# Editing a minibinder against a Bacillaceae DUF86 protein

The starting design was a 63-residue minibinder with two helices joined by a loop, modelled against the largely helical surface of a DUF86 domain-containing protein from Bacillaceae.

Target sequence: MVKLSHEQLAVIQQYVALLETIEEGFAYVCESFTNYERTQGDVVLADIFMAFGQIDETNRSSLARFFADDRAVLEEIARFSAVADEAWKLDGKLHDTNAKQQVVENHLAPAFEAWKVSVMQHLRPYIEQ

Starting design: MRKPYEEMSLEERREYRRAARRERAEARARGEPVPPLPDMGSDVIARLREYERALVERFGPPQ

In silico complex, binder last:
Amino acid sequence: MVKLSHEQLAVIQQYVALLETIEEGFAYVCESFTNYERTQGDVVLADIFMAFGQIDETNRSSLARFFADDRAVLEEIARFSAVADEAWKLDGKLHDTNAKQQVVENHLAPAFEAWKVSVMQHLRPYIEQ
Amino acid sequence: MRKPYEEMSLEERREYRRAARRERAEARARGEPVPPLPDMGSDVIARLREYERALVERFGPPQ
């Protein structure tokens, strides 16, 4: 376990809080497809995409330095690219609710959850203390 | 007693979401009016933006 400063731990806590909130967002979006026009599904999905950008920035600018000596954590953080790849399947499809549902429910949300479960195995010790 | 969603802990929110999904599924199975989605969308939006802003504030906007 890498020793992190108080400031670095605060970054990890914010990062993990963001991941948990994205999970809540995907749950909302997936349930919203039953009556999509009367929901905030598009707004939540757009904000999730903004959050993905912030995950990438935080991975590159902070976590890569924090865990420079922990290759396992660095490799898991880098696997977020697989989640981003699933998000790209929505390119040109955001106007099509059925295509959006197919990609989000069958590809994007499961990919994020799988990655989150895996990366959290490495990060949980830093937030449970 | 029922708390507002934004006052729930992480585990309480998970239980709330699980219960709401179950209630909607049960109503659907009974042929009854399906309860509307829980009013969690606005909270999720606000928190996503708050946490994004907090990270930007510590490290500046992406380069």

On the binder's first helix, Arg14 formed a salt bridge with target Glu20, Arg17 with Glu24, and Arg21 and Arg24 with Glu31. In the loop, binder Leu37 and Met40 rested against target Tyr28. The second helix ran from binder Ser42, hydrogen-bonded to target Gln40, through Leu48, set against target Thr21, Ile22 and Asp47, to Phe59 on target Val11 and Ser62.

All structures and binding effects described here were computed, and none was measured.

## Round 1: Y5L + L48W + F59V

Per the model, binding after Y5L + L48W + F59V fell below that of the starting design, the current lead. No reliable pose emerged. The edits removed binder Tyr5's hydroxyl, which had bonded to target Glu24, enlarged the side chain facing target Thr21 and Ile22, and shrank the one on Val11. Any of these could have been responsible.

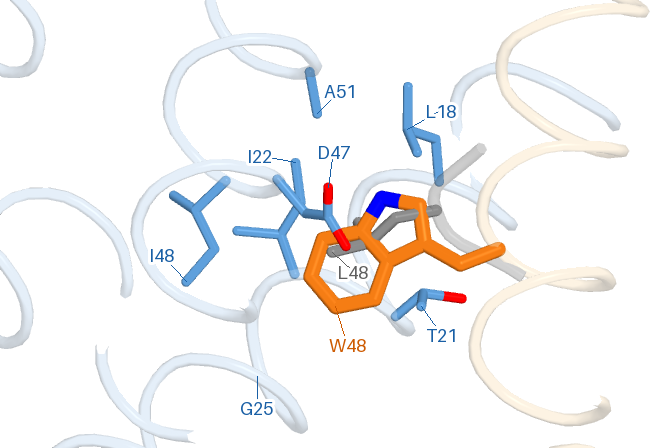
L48W near target Thr21, Ile22 and Asp47, with the old side chain gray, the new one orange and target residues blue. Each close-up shows one of several predicted models, with close polar atoms joined by dashes; only those that persist from model to model count as bonds in the text.

## Round 2: L10Y + R13L + R17E

The short version for L10Y + R13L + R17E: likely worse binding. The variant could not be placed with confidence. Binder Leu10 had lain against target Glu20, Arg13 had grazed Glu24, and Arg17 had paired with Glu24. Putting glutamate opposite glutamate plausibly caused repulsion, though that edit was not tested alone.

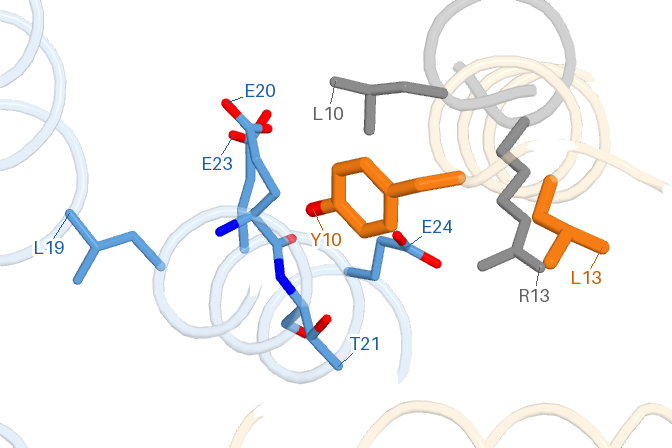
L10Y and R13L near target Glu20 and Glu24, with the variant laid onto the earlier design's pose.

## Round 3: M40R

With M40R installed, the design was predicted to be an inferior binder. Met40, in the binder's loop, had leaned on target Glu24 and Tyr28, whereas the arginine variant had no dependable pose. Despite the nearby acid, this site may have preferred an uncharged side chain.

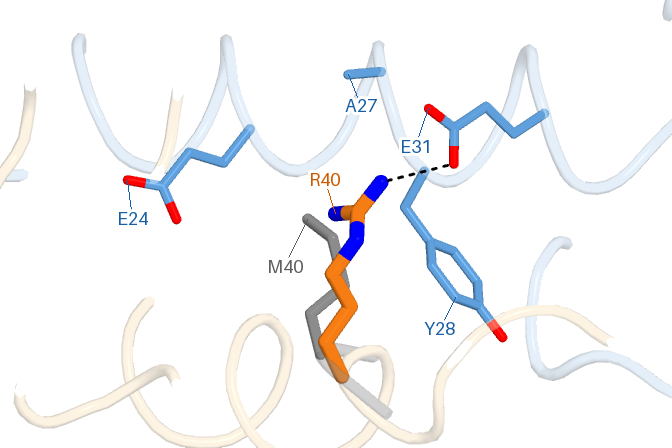
M40R beside target Glu24 and Tyr28.

## Round 4: R13H

Modelled binding after R13H moved downward, and the pose became uncertain. Binder Arg13, on the first helix, had only brushed target Glu24, so its contacts explained little. Its positive charge may have helped at a distance.

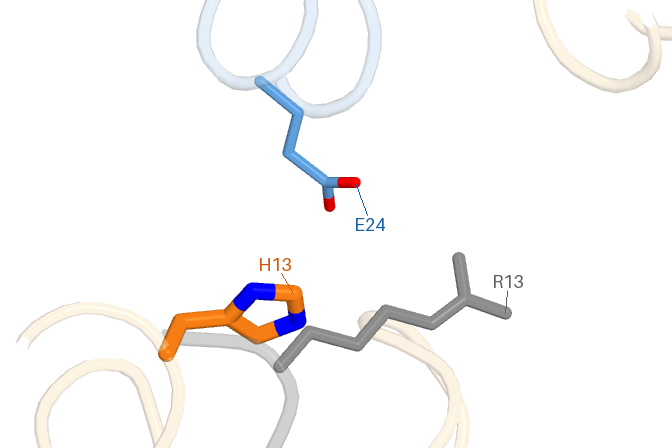
R13H near target Glu24.

## Round 5: R17I + Y51V + V56L

For R17I + Y51V + V56L, the forecast was weaker binding. No convincing pose was found. The set removed binder Arg17's charge opposite target Glu24, shortened the side chain covering target Ala17, Leu18 and Thr21, and enlarged one that had scarcely reached Gln54. Their effects could not be separated.

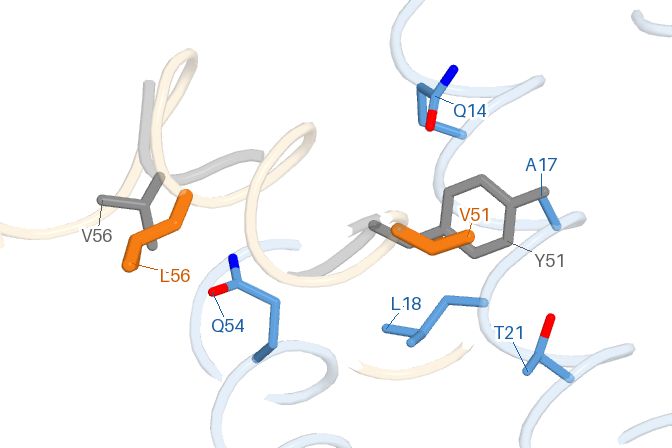
Y51V and V56L near target Ala17, Leu18, Thr21 and Gln54.

## Round 6: R21Y

With R21Y in place, the design was predicted to be a roughly equivalent binder, and the current lead stayed. Binder Tyr21 gave up the arginine's salt bridge to target Glu31 but lay against both Glu31 and Ala27. Binder Arg28 picked up a bridge to Glu31, perhaps compensating, while binder Tyr5 and Leu10 lost their contacts.

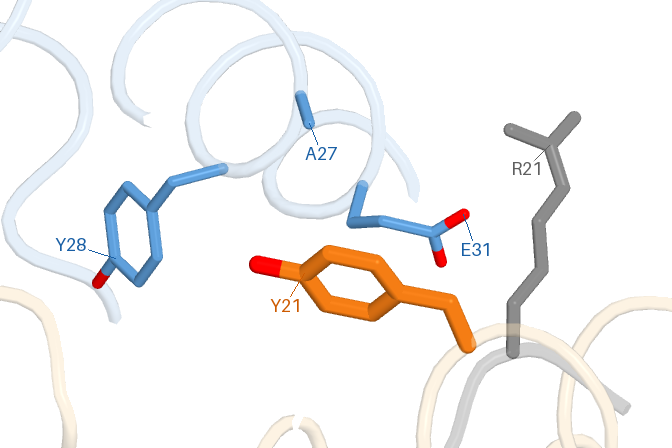
R21Y beside target Ala27, Tyr28 and Glu31.

## Round 7: M40Y

Per the model, binding after M40Y moved sharply upward, and the variant became the current lead. Where binder Met40 had touched target Glu24 and Tyr28, Tyr40 settled on Tyr28 only. One aromatic ring against another may have steadied the loop.

The first helix also changed partners. Binder Arg21 gained a salt bridge to target Glu24 and contact with Ala27, and binder Arg28 paired with Glu31. Binder Tyr5 released target Glu24, and Leu10 and Arg14 released Glu20.

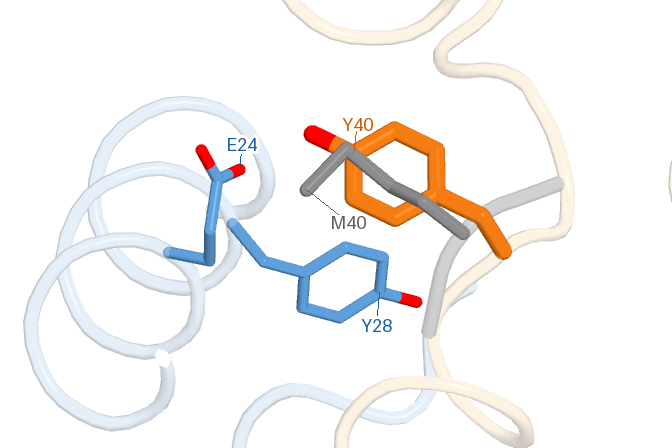
M40Y beside target Glu24 and Tyr28.

## Round 8: V44A

The short version for V44A: likely much worse binding. Binder Val44, early in the second helix, had made only light contact with target Thr21, Gly25 and Val44, yet the alanine variant had no trustworthy pose. The branched side chain may have filled space that a methyl group could not.

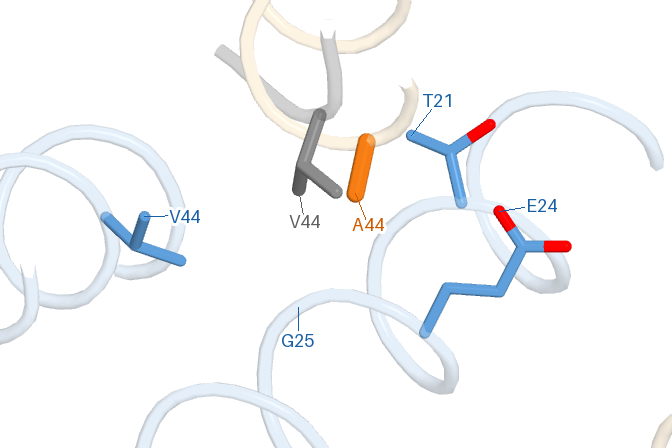
Binder edit V44A near target Thr21, Gly25 and Val44.

## Round 9: Y51R

Carrying Y51R, the design was expected to bind about as well as the current lead, which was retained. Binder Arg51 covered target Ala17 and Leu18 just as the tyrosine had. Arginine's hydrocarbon stem apparently stood in for the ring.

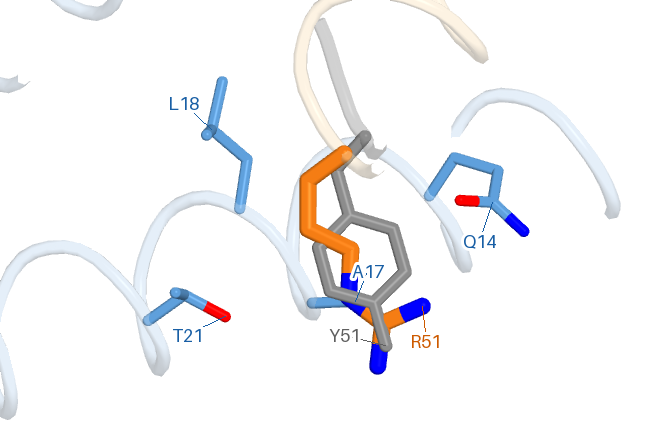
Y51R over target Ala17 and Leu18.

## Round 10: R17K + L48I + R58M

Computed binding after R17K + L48I + R58M dropped steeply. Binder Lys17 kept the salt bridge to target Glu24 but no longer lay against it, and binder Arg21 lost its bridge to that residue. Binder Ile48 held target Thr21 and Asp47 but missed Ile22. Binder Met58 sat more closely on target Ala10, Val11 and Gln14 than the arginine had. The losses may have outweighed that gain, but no edit could be singled out.

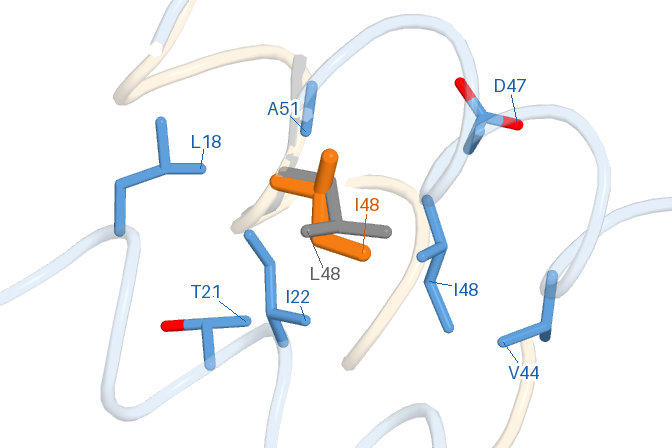
L48I among target Thr21, Ile22 and Asp47.

## Round 11: R49N

For R49N, the prediction was poorer binding. Binder Arg49, on the second helix, had rested on target Asp47 and formed a salt bridge with it. The shorter, neutral asparagine hardly reached it, which probably accounted for the decline. Binder Arg21 and Arg28 also lost their bridges to target Glu24 and Glu31, respectively.

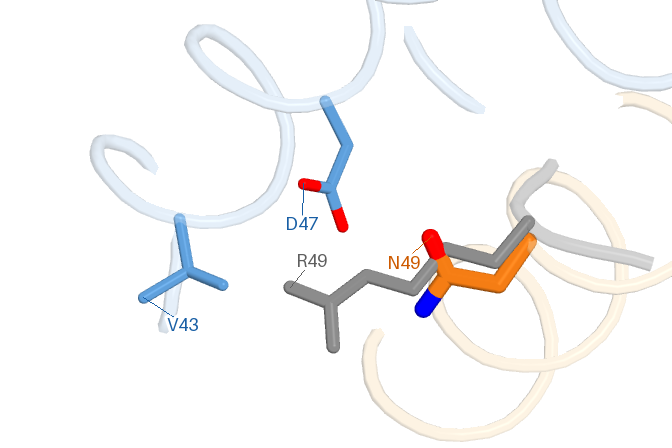
R49N near target Val43 and Asp47.

## Round 12: R58K

With R58K installed, the design was modelled as a comparable binder and did not replace the current lead. Binder Arg58 had skimmed target Ala10, Val11 and Gln14, and lysine skimmed only Ala10. Exchanging one flexible cation for another at this loosely held edge seemed to matter little.

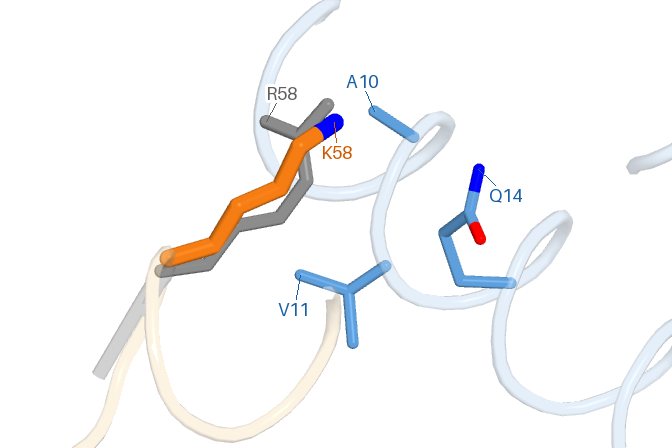
R58K near target Ala10, Val11 and Gln14.

## Round 13: D39F

Per the model, binding after D39F fell a long way. Asp39, in the binder's loop, had just grazed target Gln40, and phenylalanine found no stable partner. Farther off, binder Arg21 lost target Glu24 and Ala27, and binder Arg24 lost its hydrogen bond to Thr34, while binder Tyr5 and Leu10 regained their starting contacts. The aspartate may have helped shape the loop and so position the first helix.

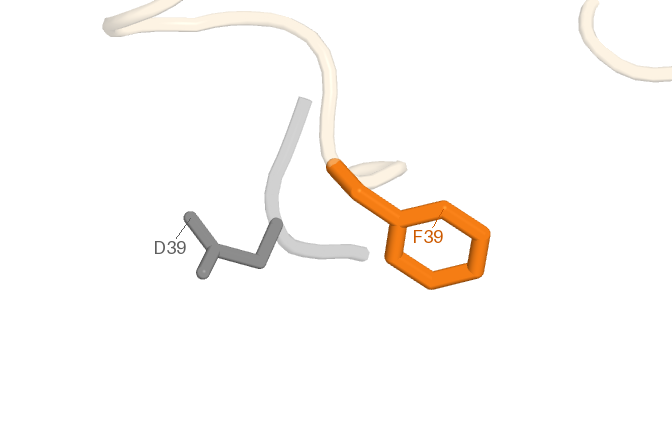
D39F with the old binder laid onto the new pose and no target residue close enough to draw.

## Round 14: R21W + R47Y + F59T

The short version for R21W + R47Y + F59T: likely far weaker binding. The complex could not be modelled with confidence. Binder Arg21 had bridged to target Glu24 and lain along Ala27 and Glu31, Arg47 had brushed Thr21, and Phe59 had rested on Ser62. Removing positive charges from an acidic interface was one possible cause.

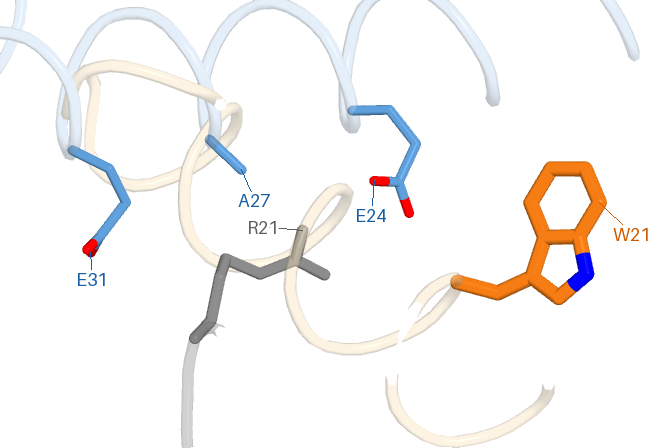
R21W near target Glu24, Ala27 and Glu31, with the variant laid onto the earlier design's pose.

## Round 15: R58W

With R58W, the design was predicted to be a poorer binder. Binder Trp58 pressed on target Glu7 and Val11, where arginine had made only glancing contacts, and binder Arg47 and Tyr51 closed on target Thr21. The added contacts did not explain the decline, though a bulky, uncharged ring may have suited this edge poorly.

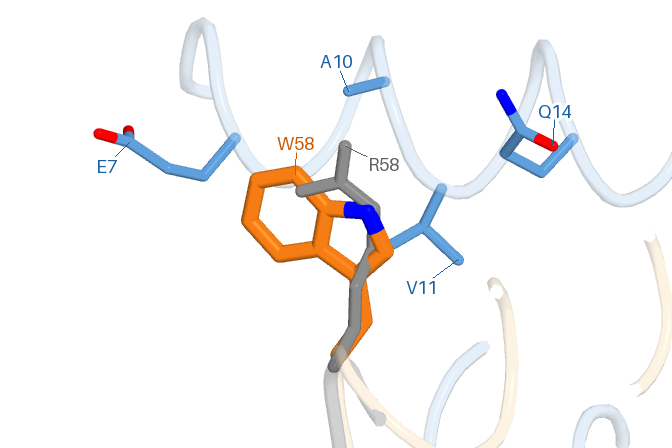
R58W beside target Glu7 and Val11.

## Round 16: R14K + Y40L + F59I

Modelled binding after R14K + Y40L + F59I went down. Binder Lys14 paired with target Glu23 but approached the like-charged Lys116, whereas Arg14 had had no steady partner. Binder Ile59 touched target Thr58 in place of Ser62. Binder Leu40 barely reached target Tyr28, and binder Arg21 lost Glu24 and Ala27. This fitted a preference for a ring at position 40 without isolating it.

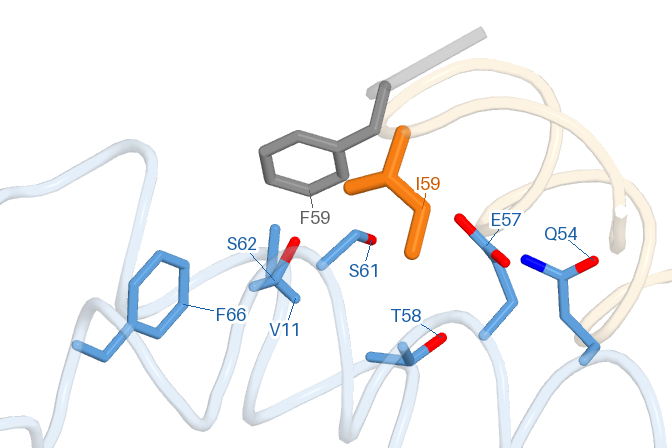
F59I near target Thr58 and Ser62.

## Round 17: R21Q

For R21Q, the expectation was weaker binding. Binder Gln21 still lay on target Glu31 but lacked the arginine's bridge to Glu24 and contact with Ala27. Binder Arg13 took up Glu24, while binder Arg28 lost Glu31. Tyrosine, tolerated here before M40Y, had reached Ala27 and kept Arg28 engaged, so the decline may have reflected more than lost charge.

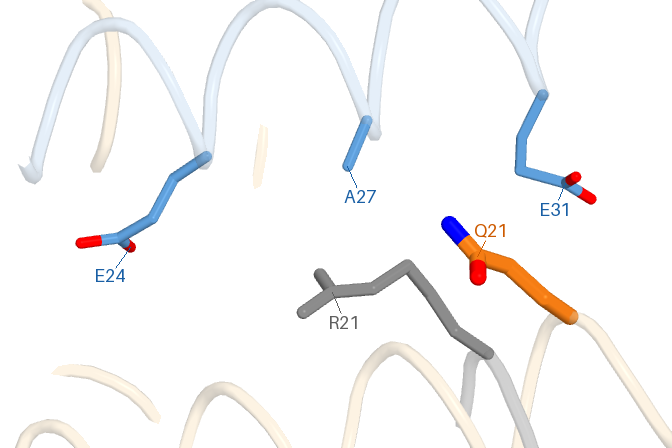
R21Q near target Glu24, Ala27 and Glu31.

## Round 18: L10Y + R47M + Y51H

With L10Y + R47M + Y51H installed, the design was predicted to be a superior binder and became the current lead. Binder His51 kept the tyrosine's contacts with target Ala17 and Leu18 and added a hydrogen bond to Thr21. Binder Met47 brushed target Thr21, as the arginine had, and also Glu24. Binder Tyr10, like the leucine, had no steady partner. Binder Val44 now sat firmly on target Val44. The new hydrogen bond was a plausible contributor, but credit belonged to the set.

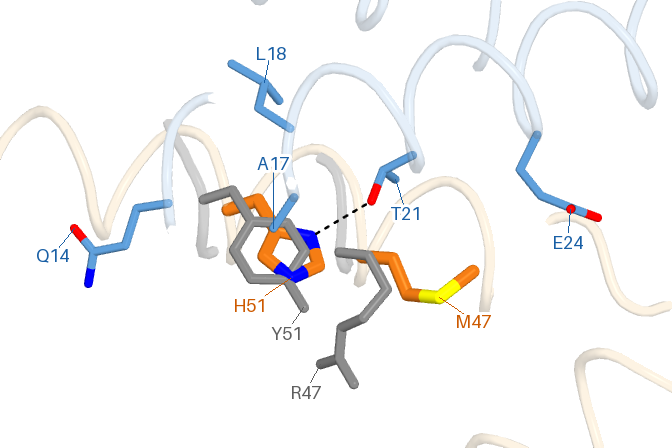
Y51H and R47M near target Ala17, Leu18, Thr21 and Glu24.

## The resulting design

The best design overall carried L10Y + M40Y + R47M + Y51H. It had a confidently modelled interface and was predicted to bind far better than the start.

Final sequence: MRKPYEEMSYEERREYRRAARRERAEARARGEPVPPLPDYGSDVIAMLREHERALVERFGPPQ

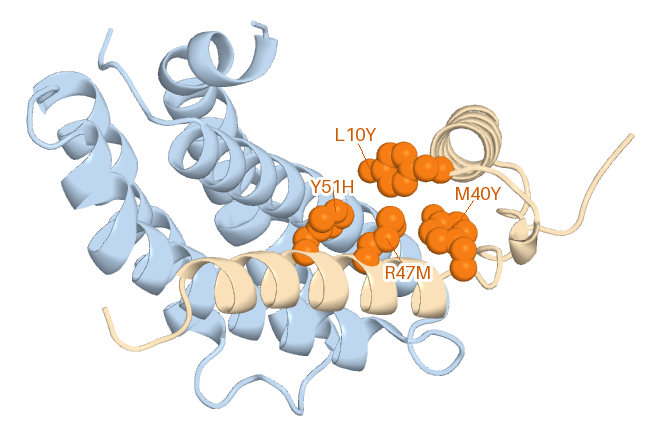
The whole final complex, with the target pale blue, the binder pale orange and side chains that differ from the start as orange spheres.

## What the target wanted from a binder

The predictions favored long, positive side chains opposite the target's acids: binder Arg17 and Arg21 at Glu24, Arg24 and Arg28 at Glu31, and Arg49 at Asp47. In the loop they favored tyrosine at position 40 against target Tyr28, the only single edit to raise predicted binding, alongside binder Leu37.

The favored second helix kept Ser42 hydrogen-bonded to target Gln40 and presented a nonpolar face, with binder Val44 and Ile45 on target Val44, Leu48 on Thr21 and Ile22, Leu55 on Tyr15 and Leu18, and Phe59 on Val11. Of these, only Val44 was edited alone. Position 51 accepted tyrosine, arginine or, within a set, histidine over target Ala17 and Leu18. Position 58 accepted arginine or lysine.

The predictions argued against arginine at binder position 40, alanine at 44, phenylalanine at 39, tryptophan at 58, and trading Arg13, Arg21 or Arg49 for a shorter polar residue. Arg13, Asp39 and Val44 had barely touched the target when edited, so light contact was no sign that a position was free to change.